# Mutating a minibinder against a euryarchaeal hydrolase

The target is L-2-amino-thiazoline-4-carboxylic acid hydrolase from Euryarchaeota.

Target sequence: MSEECKDQEKKIEAVMTVMNAWVYGIEKTANNFFGKPEAFYRQWIIISIRPFISKWKELGAEFKYDLEGFEAAKMYVDEVSKTGFMNGADHEIEGDSENFVYTVNKCPYNEHCNMLVTDDKVEKLACLRAMAIIGAIENSKPGESKKWEYKPLFKNGGPCVIEFKKIKK

Starting binder: HSAEDRTNMAHIYFFLIYLRIIKRAIKRGLKKNPGSPNSKEGREVLAAIAEFQEQALDVLPDDEAFKYDLDD

A model of the two together, with the target as the first chain:
Amino acid sequence: MSEECKDQEKKIEAVMTVMNAWVYGIEKTANNFFGKPEAFYRQWIIISIRPFISKWKELGAEFKYDLEGFEAAKMYVDEVSKTGFMNGADHEIEGDSENFVYTVNKCPYNEHCNMLVTDDKVEKLACLRAMAIIGAIENSKPGESKKWEYKPLFKNGGPCVIEFKKIKK
Amino acid sequence: HSAEDRTNMAHIYFFLIYLRIIKRAIKRGLKKNPGSPNSKEGREVLAAIAEFQEQALDVLPDDEAFKYDLDD
């Protein structure tokens, strides 16, 4: 590996560290201001999803519309694995139209989620991986993401298990 | 670049999109309420976002997939 390649890897790692610090700061601030940051994060992904979908399509993804939530989430997992945004071996989804589980074996945000759980004793993470699923559901069928709640079951070093349940009356 | 490096660069790129929403909200608030006691804190956050944007753009590849203009 050349000196230029090693320098570039170090720069990428440094930016990943700063990015994780931003995610930590944003989530902690949202917890302090709202107590439950999920509504902020849901609005955030809904605003951002169109540029995300556009980029994923450039990278080879194909998205279908008007799918119910689980099918939209499964489509997202399959299609973004093709783009390289997530390695296909690093995440998986299983379940049905009422309950599904998204498992993330290797998450770029693990370190800062661990700080939120251990140092700040946050009971419920807003989880950027769960946000991606919520965004995919909403992109497939506007309004559909509101029918779903999620609960991240964080594990330091992975895998993280995120439970999604269709909201009952 | 390795597969892991490309994945990391993709996450960095998409996080810049997330930060754009925050940047726009702060700029709007500063314009609407220029005398607010929070104006200093708002300007400090804008400066921090700009610093991150510079670092991120320095590591993103030159290929067409990552040439998104984050200041629009």
């Amino acid at each position: 590996m050349s000196e230029e390649c090693k320098d570039q890897e170090k720069k990428i790692e440094a930016v990943m560290t700063v990015m994780n610090a931003w995610v930590y700061g944003i989530e902690k601030t949202a917890n302090n201001f709202f107590g439950k940051p999920e509504a902020f994060y849901r609005q955030w992904i809904i605003i951002s999803i169109r540029p995300f979908i556009s980029k994923w399509k450039e990278l080879g993804a194909e998205f279908k519309y008007d799918l119910e939530g689980f099918e939209a989430a499964k489509m997202y997992v399959d299609e973004v694995s093709k783009t390289g945004f997530m390695n296909g071996a690093d995440h998986e989804i299983e379940g049905d139209s009422e309950n599904f589980v998204y498992t993330v074996n290797k998450c770029p945000y693990n370190e800062h989620c661990n700080m939120l759980v251990t140092d700040d004793k946050v009971e419920k993470l807003a989880c950027l991986r769960a946000m991606a699923i919520i965004g995919a559901i909403e992109n497939s069928k506007p309004g559909e993401s509101k029918k779903w709640e999620y609960k991240p079951l964080f594990k330091n070093g992975g895998p993280c298990v995120i439970e999604f349940k269709k909201i009952k009356k | 670049h390795s597969a892991e490096d490309r994945t990391n660069m993709a996450h960095i790129y998409f996080f810049l999109i997330y930060l754009r929403i925050i940047k726009r909200a702060i700029k709007r608030g500063l314009k609407k309420n220029p005398g607010s006691p929070n104006s200093k804190e708002g300007r400090e956050v804008l400066a921090a976002i700009a610093e991150f944007q510079e670092q991120a753009l320095d590591v993103l590849p030159d290929d067409e997939a990552f040439k998104y203009d984050l200041d629009d």

All structures and binding outcomes here are computed predictions, and none comes from an experiment.

## Trial 1: F15Y

F15Y is predicted to make the binder less potent than the starting design, the first template. In helix 1, Phe15 rests against target Met19, Trp22 and Val23, whereas the tyrosine variant cannot be placed reliably. This nonpolar patch may not accommodate a hydroxyl.

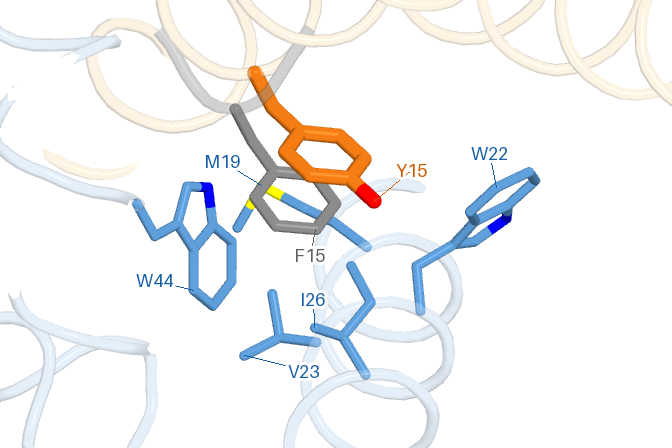
F15Y beside target Met19, Trp22 and Val23, with the old side chain gray, the new one orange and target residues blue. In every panel, a dashed line is a polar contact in that particular model; some don't hold up in repeat predictions, and the text doesn't count them.

## Trial 2: I21V

I21V seems to help predicted binding and enters the template. The shorter helix 1 side chain keeps target Trp44 and Ile47 and adds Ser48, perhaps by letting the helix sit closer. Binder His11 loses its hydrogen bond to target Tyr109, and binder Ile17 leaves target Phe52.

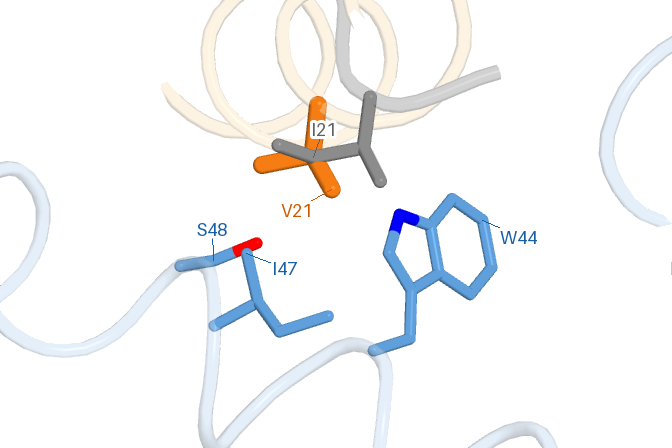
I21V with target Trp44, Ile47 and Ser48.

## Trial 3: T7S/I17L

In predicted binding, T7S/I17L improves on the template, and both helix 1 mutations are kept. Thr7 only grazes the target, while Ser7 hydrogen-bonds to the target's Phe85 backbone, as binder His11 now does too. Leu17 retains target Pro51 and regains Phe52. Either mutation could supply the gain.

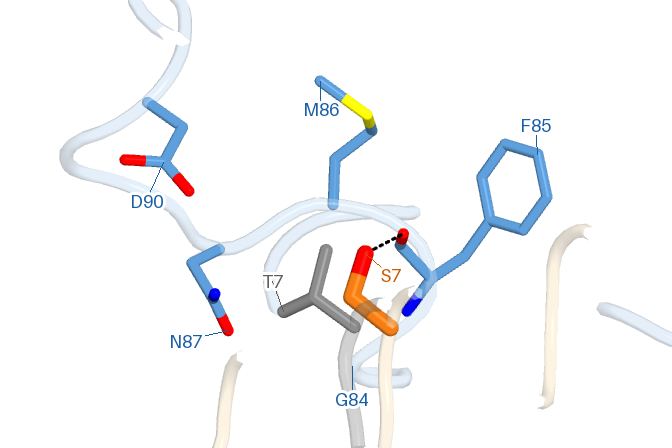
T7S near target Phe85, Asn87 and Asp90.

## Trial 4: I12L/I22L/N38G

Against the template, the I12L/I22L/N38G variant is predicted to bind far more weakly. In helix 1, Leu12 trades target Met16 for Met19, and Leu22 trades target Trp44 for Ile26. Position 38, in helix 2, makes no lasting contact either way. Both hydrogen bonds to target Phe85 disappear, which may contribute, but no single mutation can be blamed.

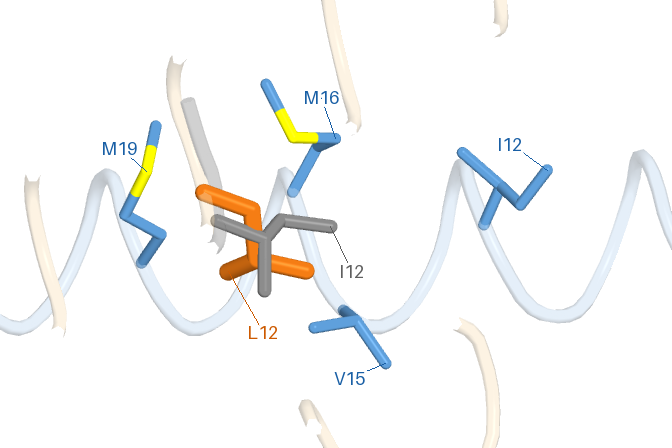
I12L among target Ile12, Val15, Met16 and Met19.

## Trial 5: I22L/S36G

I22L/S36G is expected to leave the binder less potent than the template. Ile22 sits against target Trp44, which Leu22 only brushes, and loop position 36 stays clear of the interface. The bonds to target Phe85 are lost again. A poorer fit at position 22 is plausible, though the glycine may also matter.

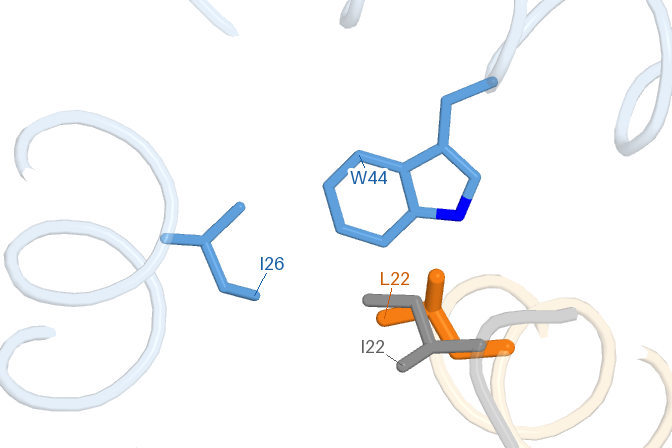
I22L with target Ile26 and Trp44.

## Trial 6: I49V/F52Y/V59L

I49V/F52Y/V59L, all in helix 2, seems to hurt modelled binding badly. Val49 keeps target Trp22, but Tyr52 leaves that ring and hydrogen-bonds to the backbone of target Val15. Leu59 retains its packing yet loses a backbone hydrogen bond to target Gln8. The new bond apparently cannot offset the combined losses.

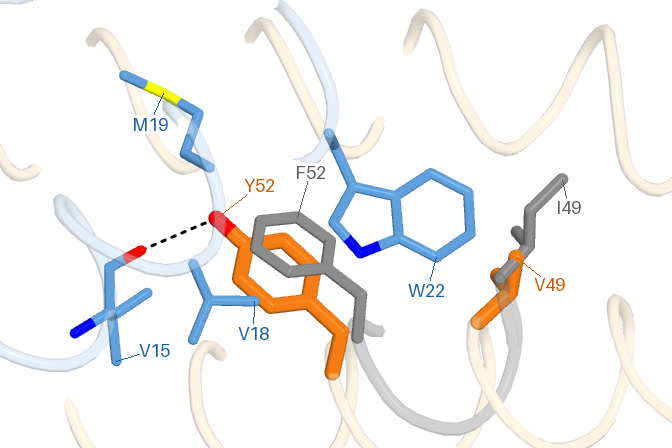
F52Y and I49V with target Val15, Val18, Met19 and Trp22.

## Trial 7: L17P

For predicted binding, L17P is a large step backward from the template. Pro17 still meets target Pro51 and Phe52, but proline lacks the amide hydrogen a helix needs. A distorted helix 1 could explain why binder His11 loses its bond to target Phe85 and binder Ile22 leaves target Trp44.

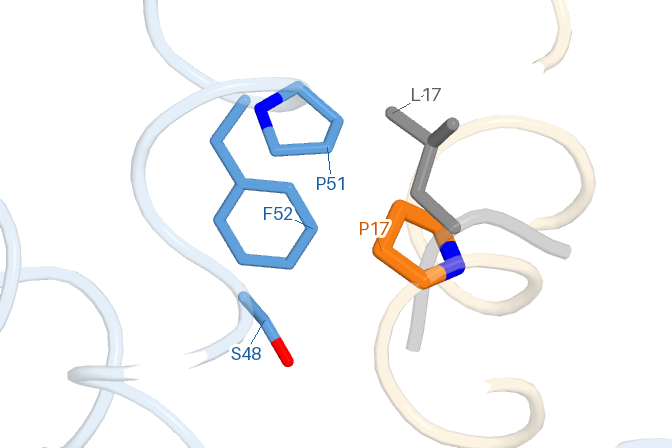
L17P beside target Ser48, Pro51 and Phe52.

## Trial 8: V21K/F52T

Compared with the template, V21K/F52T binds much more weakly in the model. Lys21 gives up target Trp44, Ile47 and Ser48 for Pro51. Thr52 keeps target Val18 and hydrogen-bonds to Trp22, but loses Val15 and Met19. Both helices shed nonpolar packing, a likely cause of the drop.

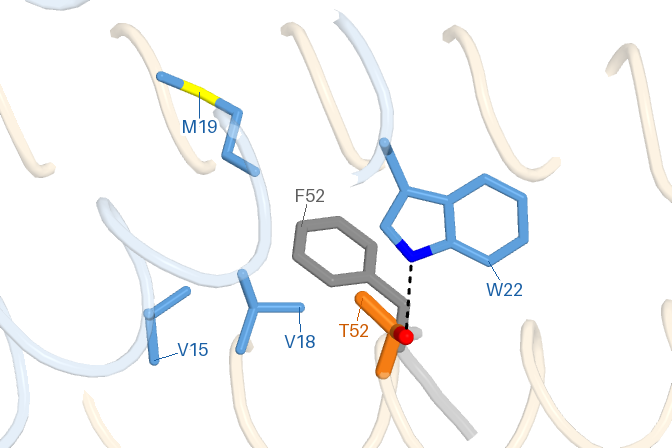
F52T with target Val15, Val18, Met19 and Trp22.

## Trial 9: L17I

L17I is predicted to lower potency relative to the template. Both isomers touch target Pro51 and Phe52, so the contacts do not explain the difference. The reversal does suggest that leucine contributes to the gain in trial 3.

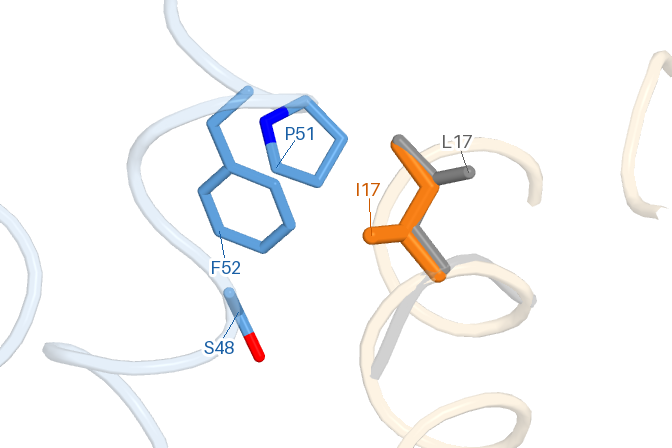
L17I near target Ser48, Pro51 and Phe52.

## Trial 10: F14E/L19Y/I49K

F14E/L19Y/I49K appears very harmful to computed binding, and no dependable complex emerges. In the template, Phe14 of helix 1 nestles among target Phe52, Lys55, Trp56 and Phe85, while binder Leu19 and Ile49 meet target Trp22. Placing charges against these largely aromatic surfaces is probably costly, although the three effects cannot be separated.

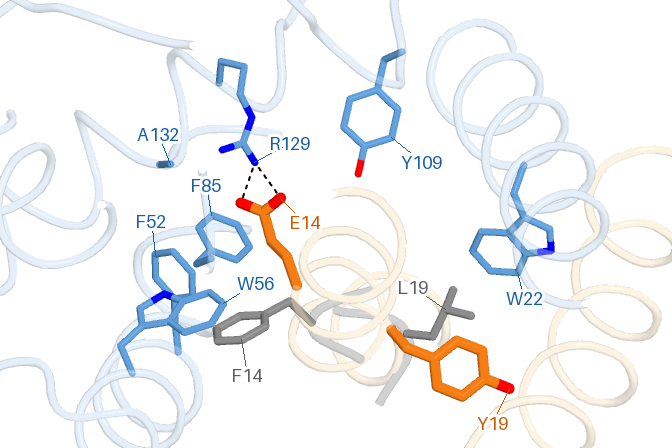
F14E and L19Y with target Trp22, Phe52, Trp56 and Phe85.

## Trial 11: I22Y

In terms of predicted binding, I22Y is a step back from the template. The larger ring keeps target Trp44 and adds Ile26 and Phe40, yet binder Ser7 and His11 lose their bonds to target Phe85. Bulk at one end of helix 1 may unseat the other.

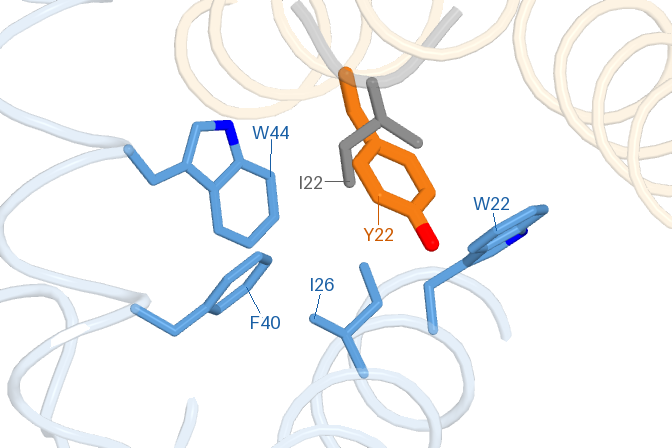
I22Y among target Trp22, Ile26, Phe40 and Trp44.

## Trial 12: E64L

Set against the template, the E64L variant has weaker predicted binding. Loop residue Glu64 hardly reaches target Lys55, whereas Leu64 bonds to it through the backbone and lies against target Leu59 and Phe85. Binder Ser7 and His11 lose their bonds to Phe85, suggesting that the loop competes with helix 1.

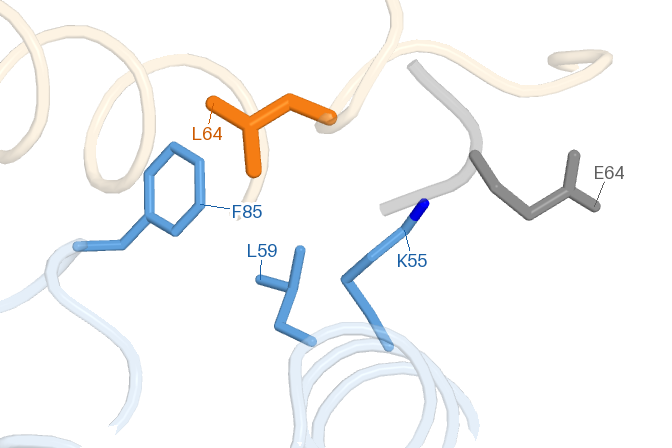
E64L with target Lys55, Leu59 and Phe85, the old binder overlaid on the new pose.

## Trial 13: F15H/I49H

F15H/I49H is expected to make the binder far less potent than the template. His15 keeps target Met19 and hydrogen-bonds to Tyr109, but abandons Trp22 and Val23. His49 still touches target Trp22. Polar rings probably suit this hydrophobic surface poorly, consistent with trial 1.

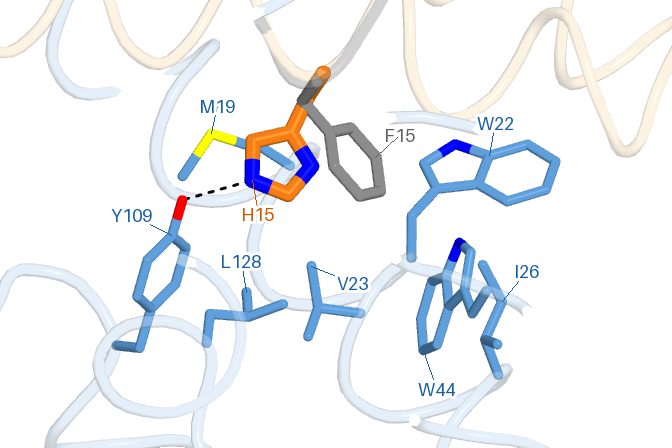
F15H near target Met19, Trp22, Val23 and Tyr109.

## Trial 14: A10L/A48G/A65V

A10L/A48G/A65V seems to help modelled binding, and all three join the template. In helix 1, Ala10 touches only target Phe85, while Leu10 also reaches Leu59 and Gly84. Loop residue Val65 keeps its backbone bond to target Lys55 and adds Leu59. In helix 2, Gly48 nearly loses target Trp22, which gains binder Val45 as a neighbour and loses binder Leu19. Better coverage of target Leu59 may explain the gain, but no mutation is tested alone.

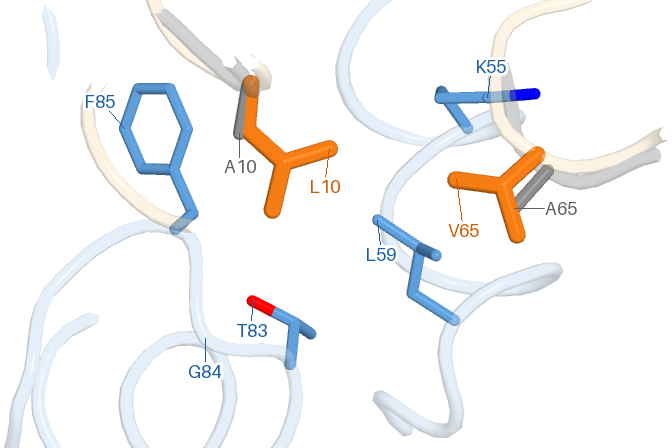
A10L and A65V with target Lys55, Leu59, Gly84 and Phe85.

## Trial 15: Y13F/F66H

For computed binding, Y13F/F66H is a setback from the template. Phe13 in helix 1 preserves the contact with target Lys55, while loop position 66 loses its faint one. Binder Val65 releases target Lys55 and Leu59, which may outweigh new salt bridges from binder Asp58 and Glu64 to target Lys11 and Lys55, respectively.

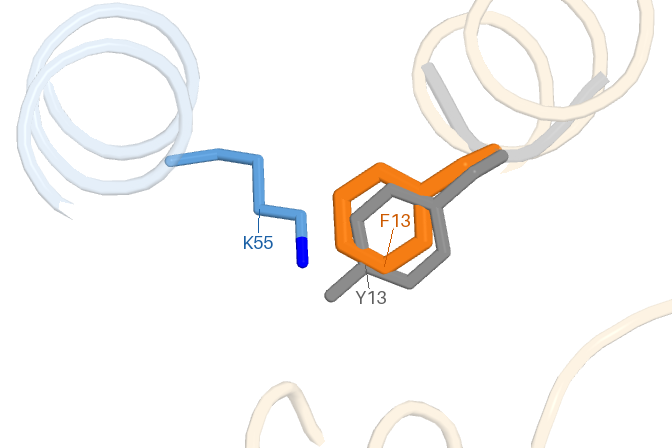
Y13F beside target Lys55.

## Trial 16: I12L/Y18M/D71N

The I12L/Y18M/D71N variant and the template are predicted to bind about equally, so the template stays. In helix 1, Met18 keeps target Trp44 and Phe52 but drops Ile45, Ser48 and Leu128, while binder Leu12 adds target Met19. Loop position 71 has no stable contact in either form. The tyrosine's extra reach may be dispensable, or its loss may be offset.

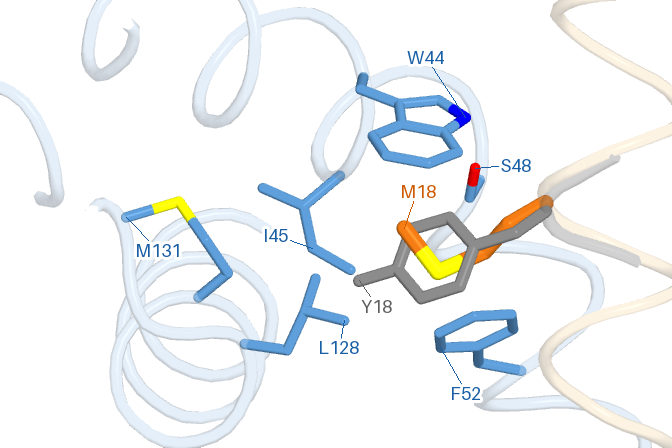
Y18M among target Trp44, Ile45, Ser48, Phe52 and Leu128.

## Trial 17: I12L

I12L alone is predicted to leave potency about the same and is not kept. Leucine retains target Val15 and Met16 and adds Met19, while binder His11 exchanges packing against target Met86 for Arg129. This tolerance suggests that the loss in trial 4 comes from the other mutations or their combination with I12L.

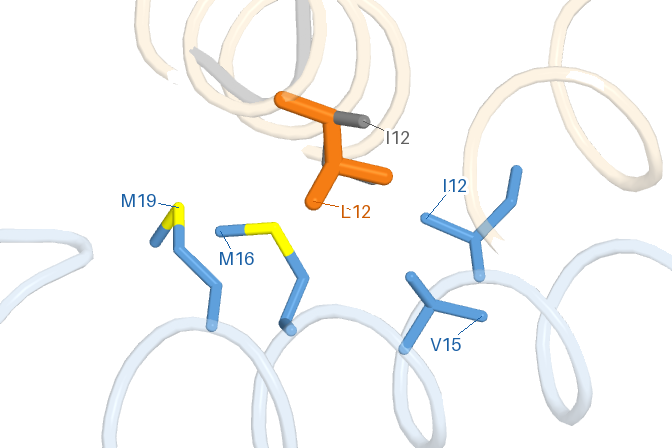
I12L with target Ile12, Val15, Met16 and Met19.

## What the target wants

The best design carries T7S/A10L/I17L/I21V/A48G/A65V. It is predicted to bind far better than the start, with a confidently modelled interface.

Final binder: HSAEDRSNMLHIYFFLLYLRVIKRAIKRGLKKNPGSPNSKEGREVLAGIAEFQEQALDVLPDDEVFKYDLDD

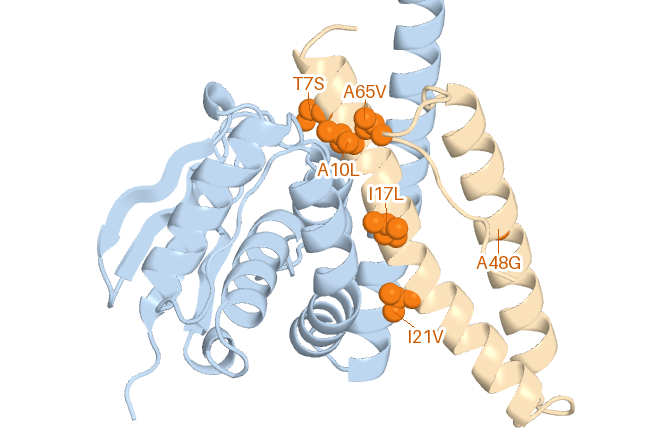
The final complex, with the target pale blue, the binder pale orange and side chains that differ from the start as orange spheres.

The predictions favor a largely hydrophobic face on helix 1. Binder Phe14 lies among target Phe52, Trp56 and Phe85, and binder Phe15 against target Met19, Trp22 and Val23. Shape appears to matter along the target's Trp44 to Phe52 stretch, where the preferred binder residues are Leu17, Val21 and Ile22. Binder position 12 accepts isoleucine or leucine, and position 18 tolerates methionine in the one combination tried.

Around this core, the favored design covers target Trp22 with Ile49 and Phe52 from helix 2, and target Leu59 with binder Leu10 and Val65. Binder Ser7 and His11 hydrogen-bond to the target's Phe85 backbone, and many variants with weaker predicted binding lose one or both bonds.

The predictions disfavor proline within helix 1, added polarity or charge on the hydrophobic face, and extra contacts gained at the expense of the bonds to target Phe85.